Mutations in a nanobody against a putative sigma-54 modulation protein

The target is a putative sigma-54 modulation protein from Vibrio caribbeanicus.

Target sequence: MKINITGKNIEVTSAIRTHIESKFKKLEKWQADIISCQTSFCEEPNKQKKFEAIITVPKGQLFASAVNDDLYIAVNEVEQKLERQLNKLRHKPEARRTDKPELFEETE

Starting nanobody, numbered sequentially along the chain: EVQLVESGGGQVETGGSLRLSCQASGSVSSIKIDAWFRQRPGKEREFVATIFISIGSTTYGSSVKGRFTISRDNAKSTVYLQMNSLKPEDTAVYYCYAGFEYDGSWGQGTQVTVSS

The two are predicted to dock like this:
């Protein structure tokens, strides 16, 4: 999966690139649905790091963001958010209530 | 709910330029991404360009990179697509898309026709 990585006011070092690529490897099981993946990061005031990502799929785009003192933690959070969204995309039959509303396996 | 209205489509000669506009209304503060897609005759809808609203970062489809530019006027909640060096293969219906988490809204589309 090709990942576009842009730094706004932070240099894209090989360490940052390797971390993003390593964490986003989990998304490769949805690779057949992904048209593109773009990420960007910047340093905000108070030395906070912001990381954002867009995944383009045939039906539109998925977005996630996170802010943390540690950019590597922000990347992890964004990957987890995208994974949940991609998982919901595949497990969303018709959004009709007919079958399994969701959630907790509780038998009546 | 967000409603999107495209404008600026039309007919133009090869090598010409057009600028498309897409104005959003409704719950516009929820929009995180603006994008353009297009559907060429007999083809599936394909990605053209996108913009991260928060930082202005952009991405383009390979067939339009270097010729098309996406931009946004945040005060007007309006996104633009500047199309330069147009080719007959750019003939398509162009759709505006506004993305939120898990969902998005589509415009009705505007026709662009590039003549030889």
């Amino acid at each position: 999966m090709k990942i576009n990585i842009t730094g706004k006011n932070i240099e894209v070092t090989s360490a940052i690139r390797t971390h993003i690529e390593s964490k986003f490897k989990k998304l490769e099981k949805w690779q057949a649905d992904i048209i593109s993946c773009q990420t960007s990061f910047c340093e905000e005031p108070n030395k906070q790091k912001k990381f954002e990502a867009i995944i383009t799929v045939p039906k539109g785009q998925l977005f996630a963001s996170a802010v943390n003192d540690d950019l590597y933690i922000a990347v992890n959070e964004v990957e987890q958010k995208l994974e949940r969204q991609l998982n919901k995309l595949r497990h969303k039959p018709e959004a009709r209530r007919t079958d399994k509303p969701e959630l907790f396996e509780e038998t009546e | 709910e967000v409603q999107l209205v495209e404008s600026g489509g039309g007919q133009v000669e090869t090598g010409g330029s057009l600028r498309l506009s897409c104005q959003a209304s409704g719950s516009v503060s929820s929009i995180k991404i603006d994008a353009w897609f297009r559907q060429r005759p007999g083809k599936e809808r394909e990605f053209v360009a996108t913009i991260f609203i928060s930082i202005g970062s952009t991405t383009y489809g390979s067939s339009v990179k270097g010729r098309f530019t996406i931009s946004r006027d945040n005060a007007k909640s309006t996104v633009y697509l500047q199309m330069n060096s147009l080719k007959p293969e750019d003939t398509a219906v162009y759709y505006c898309y506004a993305g939120f988490e898990y969902d998005g809204s589509w415009g009705q589309g505007t026709q662009v026709t590039v003549s030889s």

All structures here are computed, and every outcome reflects a prediction about the interface, not a measurement.

The first variant combines K32W in the binder's CDR1 with T50F in CDR2, and it underperforms the starting design in silico. In that design, K32 rests against target F63 and T50 hydrogen-bonds to target Q61. Phenylalanine cannot make that bond, and both replacements add bulk. The variant has no reliable predicted pose, so neither mutation can be singled out.

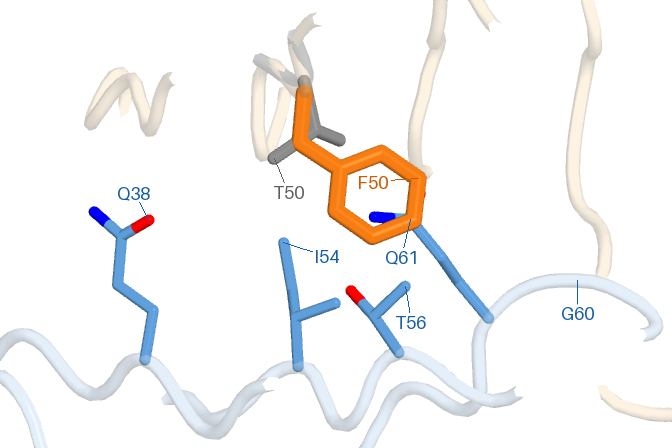
T50F overlaid on the earlier pose near target I54, T56 and Q61, with the old side chain gray, the new one orange and target residues blue. Each close-up shows one of several predicted models, with close polar atoms joined by dashes; only those that persist from model to model count as bonds in the text.

Pairing T50F with S54D, also in CDR2, again underperforms in silico. Binder S54 originally hydrogen-bonds to target E52, and an aspartate there would bring two negative charges together. That repulsion is plausible, but the pose is too uncertain to show it, and the shared T50F could account for both results.

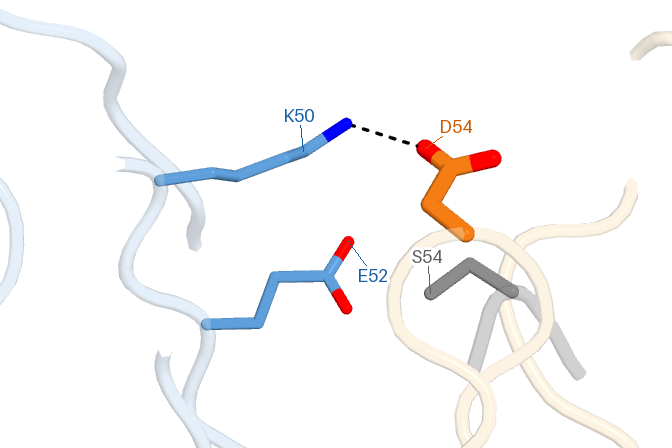
S54D with target K50 and E52.

Y102W, in CDR3, performs about level with the starting design in silico. Tyrosine and tryptophan both lie against target Q85, so the larger ring finds no new partner. The starting design remains the running best.

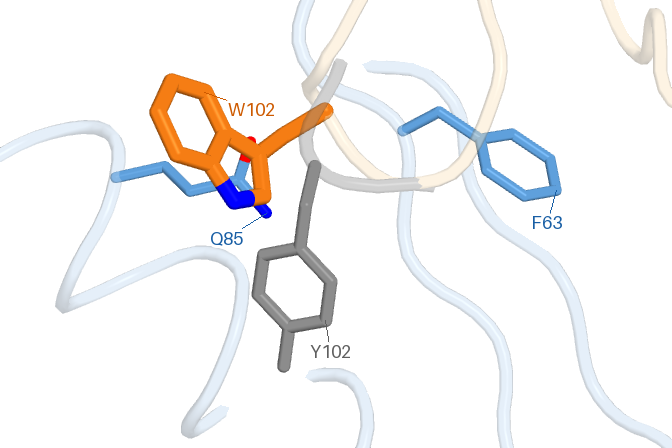
Y102W with target F63 and Q85, the old binder overlaid on the new pose.

With I33S in CDR1 and F52M in CDR2, the next variant outperforms the running best by a wide margin in silico and replaces it. Binder I33 lay against target I54, Q61 and F63. The smaller serine keeps the I54 contact and hydrogen-bonds to Q61. Binder F52 covered target Q38, E52, A53, I54 and F63, whereas methionine leaves Q38 and F63, keeps the other three, and reaches T39 and S40.

The pose shifts as well. Binder F47 now meets target I35, binder S57 gains a backbone hydrogen bond with target Q38, and binder Y97 settles against target Q61. A smaller residue and a more flexible one may let the nanobody sit more snugly on the target's strands, though the two mutations share the credit.

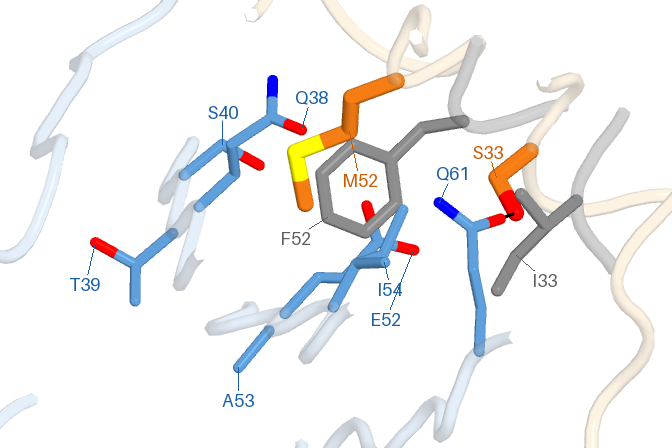
F52M and I33S with target Q38, T39, S40, E52, A53, I54 and Q61.

E101W, in CDR3, underperforms in silico. The glutamate touches target F63, and tryptophan keeps that contact while adding target S65 and E108, with a hydrogen bond to the latter. These gains do not explain the result. E108 is the last residue of the target sequence, and a bond to a possibly mobile chain end may be worth little.

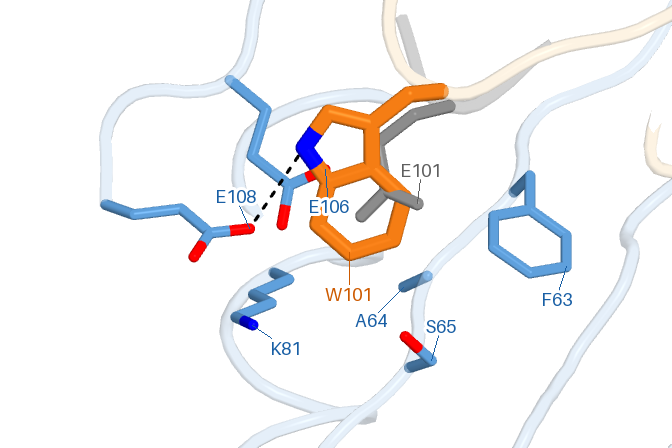
E101W with target F63, S65 and E108 among the surrounding residues.

The single mutation S54L also underperforms the running best in silico. Leucine still touches target E52 but has no hydroxyl to offer its carboxylate, and binder S57 loses its backbone hydrogen bond with target Q38. This suggests that the site suits a small polar side chain better than a larger hydrophobic one.

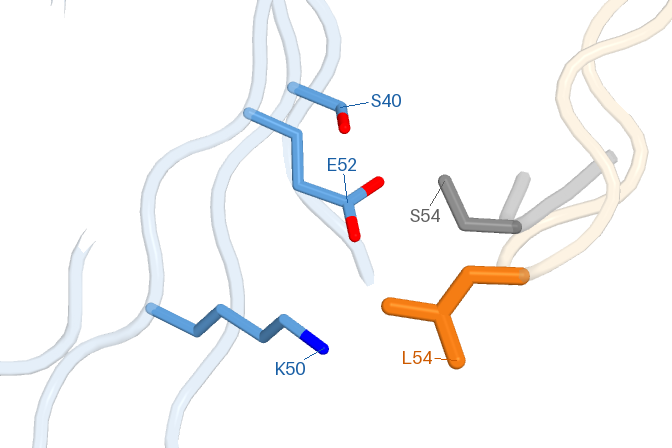
S54L with target S40, K50 and E52.

A variant carrying I55A in CDR2 with E101P and Y102G in CDR3 outperforms in silico, and all three mutations are carried forward. Binder I55 touched target T6, K8 and S40. Alanine retains only T6, while the neighbouring binder S54 gains a backbone hydrogen bond with target K8, perhaps because the trimmed loop can move closer. Proline at binder 101 keeps the contact with target F63 and may stiffen CDR3. Binder 102 has no persistent partner by this stage, as either tyrosine or glycine. Which of the three mutations matters most is unresolved.

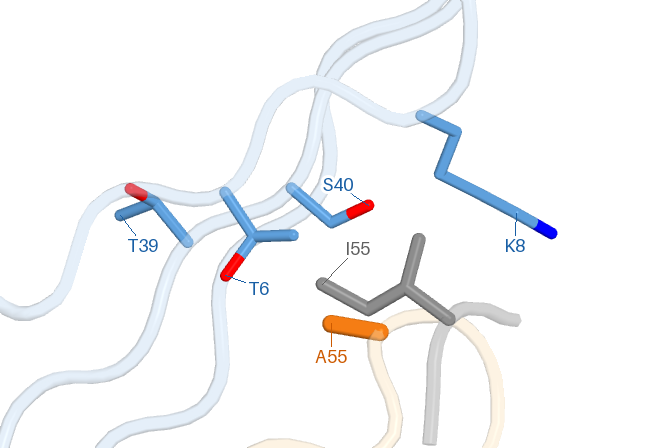
I55A with target T6, K8, T39 and S40.

S54G and T59Q in CDR2, together with F100S in CDR3, give a variant that underperforms in silico. Binder S54 had a hydrogen bond to target E52 and a backbone bond with target K8, but glycine loses both and only grazes K8. Glutamine at binder 59 keeps target S36 and adds Q38. Serine at binder 100 brushes target F63, where phenylalanine had no lasting contact. The lost bonds are the likeliest cost, although nothing here isolates them.

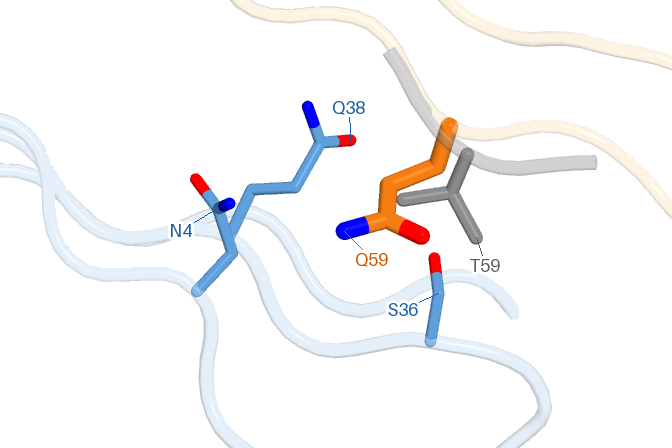
T59Q with target N4, S36 and Q38.

The combination of S33D, M52Q and the CDR3 mutation Y97F underperforms severely in silico. In the running best, binder S33 bonds to target Q61, binder M52 spans target Q38, T39, S40, E52 and I54, and binder Y97 lies against target G60 and Q61 while bonding to the Q61 backbone. The variant is modelled on a different patch altogether. There, D33 bonds to the backbone of target S14 and A15, Q52 touches target T13, and F97 meets target S14, A15 and T18. Adding a charge, making the methionine position polar and removing the tyrosine hydroxyl all at once seems to undo the fit to the original site.

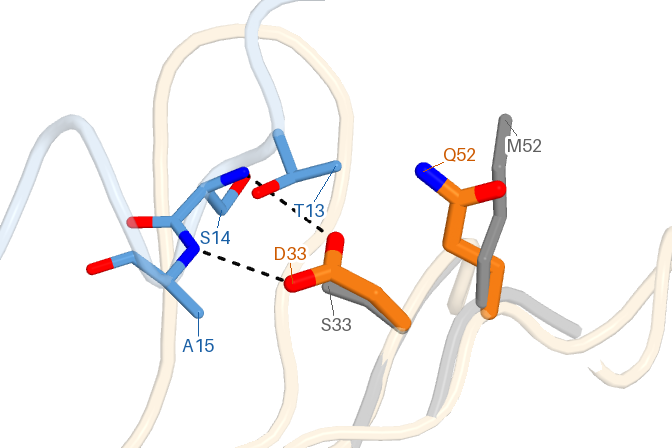
M52Q and S33D with target T13, S14 and A15, the old binder overlaid on the new pose.

In CDR1, K32I with S33Q likewise underperforms by a large margin in silico. Binder K32 had rested on target F63, and binder S33 had fitted against target I54 while bonding to Q61. Glutamine can form hydrogen bonds too, but it may be too long for that space. No trustworthy pose emerges to test the idea or to separate it from the loss of the lysine.

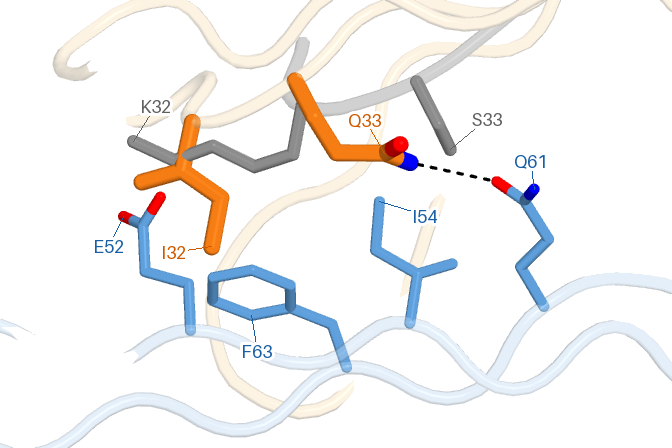
S33Q and K32I with target E52, I54, Q61 and F63.

A55P underperforms the running best in silico. Alanine touches only target T6, and proline adds target K8 and S40, the same set isoleucine once reached. Next door, however, binder S54 loses its bond to target E52 and trades its backbone bond with K8 for a different hydrogen bond to that residue. Proline's ring probably constrains the loop in a way that misplaces the serine.

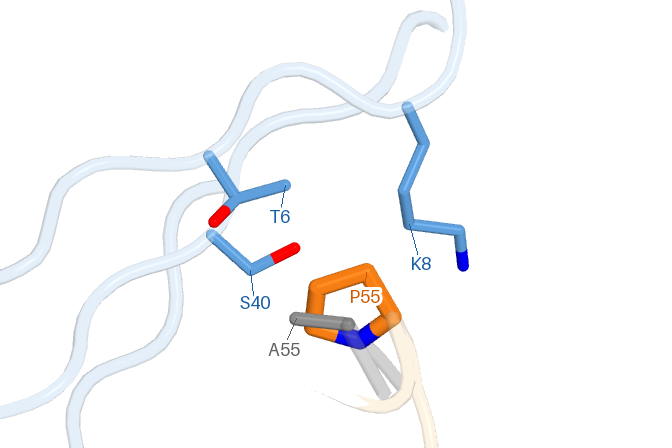
A55P with target T6, K8 and S40.

On its own, S33F sharply underperforms in silico. Phenylalanine contacts target I54, Q61 and F63, as the original isoleucine did, and gives up the hydrogen bond to Q61. The pose shifts, so that binder F37 gains target Q61 while binder F47 leaves target I35 and binder A55 leaves target T6. This is direct evidence that binder 33 matters, and it suggests that bulk there pries other parts of the interface away.

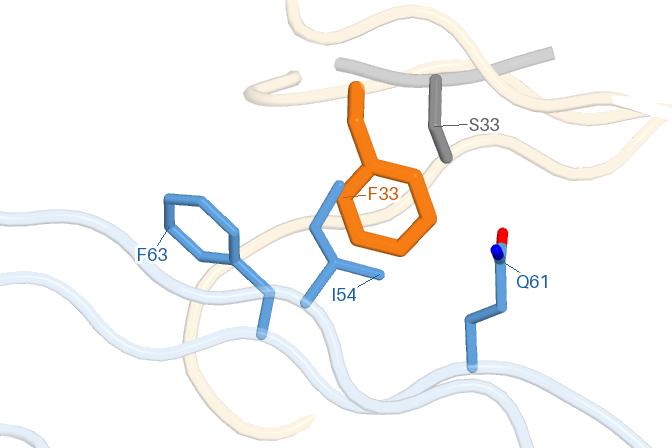
S33F with target I54, Q61 and F63.

T59V outperforms in silico and becomes the running best. Threonine at this CDR2 position touched target S36, and valine touches both S36 and Q38, while binder F37 loses its contact with target G60. The two side chains are nearly the same shape, with a methyl replacing the hydroxyl. That hydroxyl bonded to Q38 in the starting design but no longer did so before this mutation, so a nonpolar group plausibly makes better use of the space.

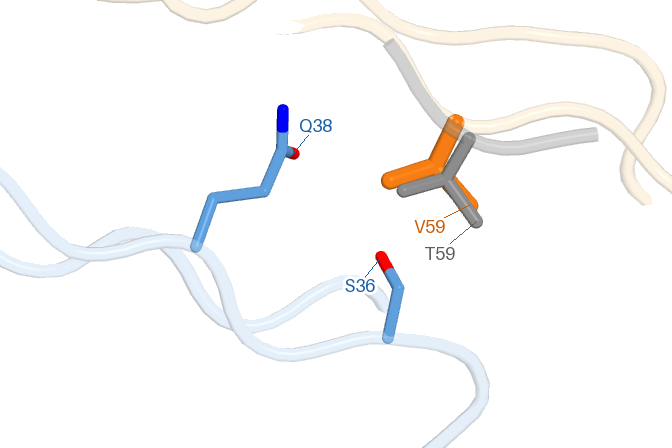
T59V with target S36 and Q38.

Together, M52S and S54H heavily underperform in silico. Serine at binder 52 is too short to cover the methionine's stretch of target strands and makes only glancing contact with Q38 and I54. Histidine at binder 54 leans on target K8 but forms neither of the earlier hydrogen bonds, to K8 or to E52. Two CDR2 anchors weaken at once, and either could be responsible.

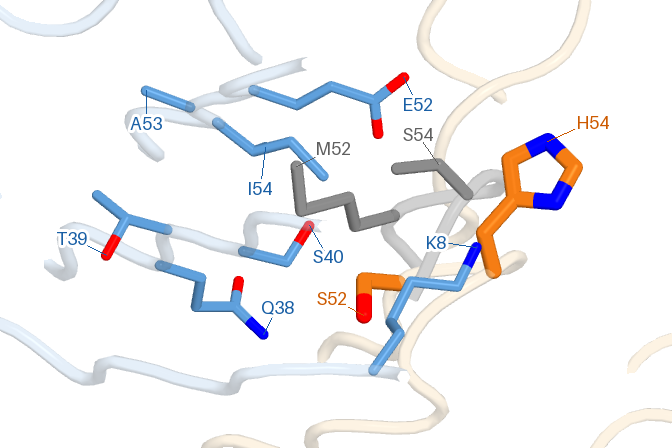
M52S and S54H with target K8, Q38, T39, S40, E52 and I54.

A variant with S33V, M52F and P101E underperforms by a wide margin in silico. It restores the starting residues at binder 52 and 101 and makes binder 33 branched and hydrophobic again. Valine cannot supply the serine's bond to target Q61, and a rigid ring may not follow the methionine's path to target T39 and S40. Contact with target F63 was open to both proline and glutamate at binder 101 in earlier models. The pose is unreliable, so the explanation is tentative.

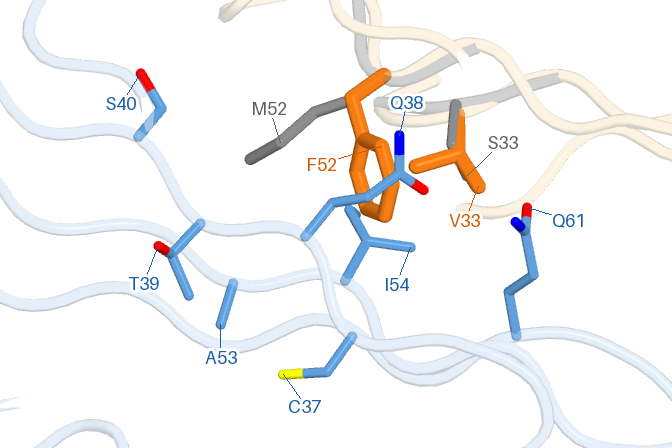
M52F and S33V overlaid on the earlier pose, with target Q38, T39, S40, I54 and Q61.

I51Y with S54A, both in CDR2, also greatly underperforms in silico. Binder I51 only skimmed target Q38, and tyrosine finds no stable partner. Alanine at binder 54 preserves the backbone bond with target K8 but loses the bond to target E52. The pose shifts, and binder S33 parts from target I54. The missing hydroxyl fits the earlier results at binder 54, though the bulky tyrosine could also disturb the loop.

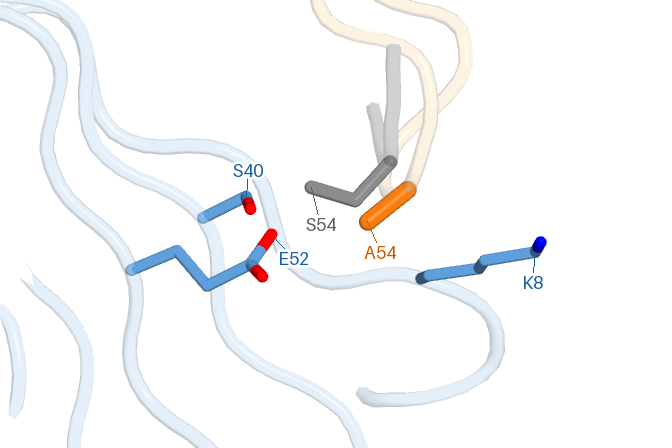
S54A with target K8, S40 and E52.

The best design overall is the T59V variant, which carries I33S, F52M, I55A, T59V, E101P and Y102G. It far outperforms the starting design in silico, and its interface is predicted with confidence.

Final nanobody: EVQLVESGGGQVETGGSLRLSCQASGSVSSIKSDAWFRQRPGKEREFVATIMISAGSTVYGSSVKGRFTISRDNAKSTVYLQMNSLKPEDTAVYYCYAGFPGDGSWGQGTQVTVSS

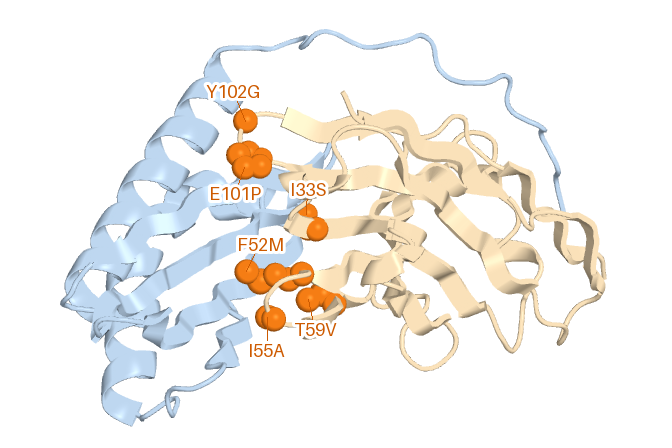
The whole final complex, with the target pale blue, the binder pale orange and the side chains that differ from the start as orange spheres.

The predictions favor a binder that lies across the target's strands, from S36, Q38 and S40 through E52 and I54 to Q61 and F63. At the centre, they favor a small hydrogen-bonding residue at binder 33 and a long, flexible, hydrophobic one at binder 52, namely serine and methionine. Serine is also preferred at binder 54, where it links target E52 and K8. Every replacement there belongs to an underperforming variant, although only leucine is tested alone. Beside it, alanine does better than proline at binder 55, and valine does better than threonine at binder 59.

Other contacts worth preserving, on less direct evidence, are the hydrogen bonds from binder T50 and Y97 to target Q61 and from binder S57 to target Q38. Binder K32 and P101 rest against target F63, while framework F47 covers target I35 and T56 and framework W106 meets target K59. Binder 102 appears tolerant. The predictions argue against bulky aromatics at binder 33 and 101 and, less certainly, at binder 50. They also disfavor extra contact that comes at the expense of the hydrogen bonds around binder 54.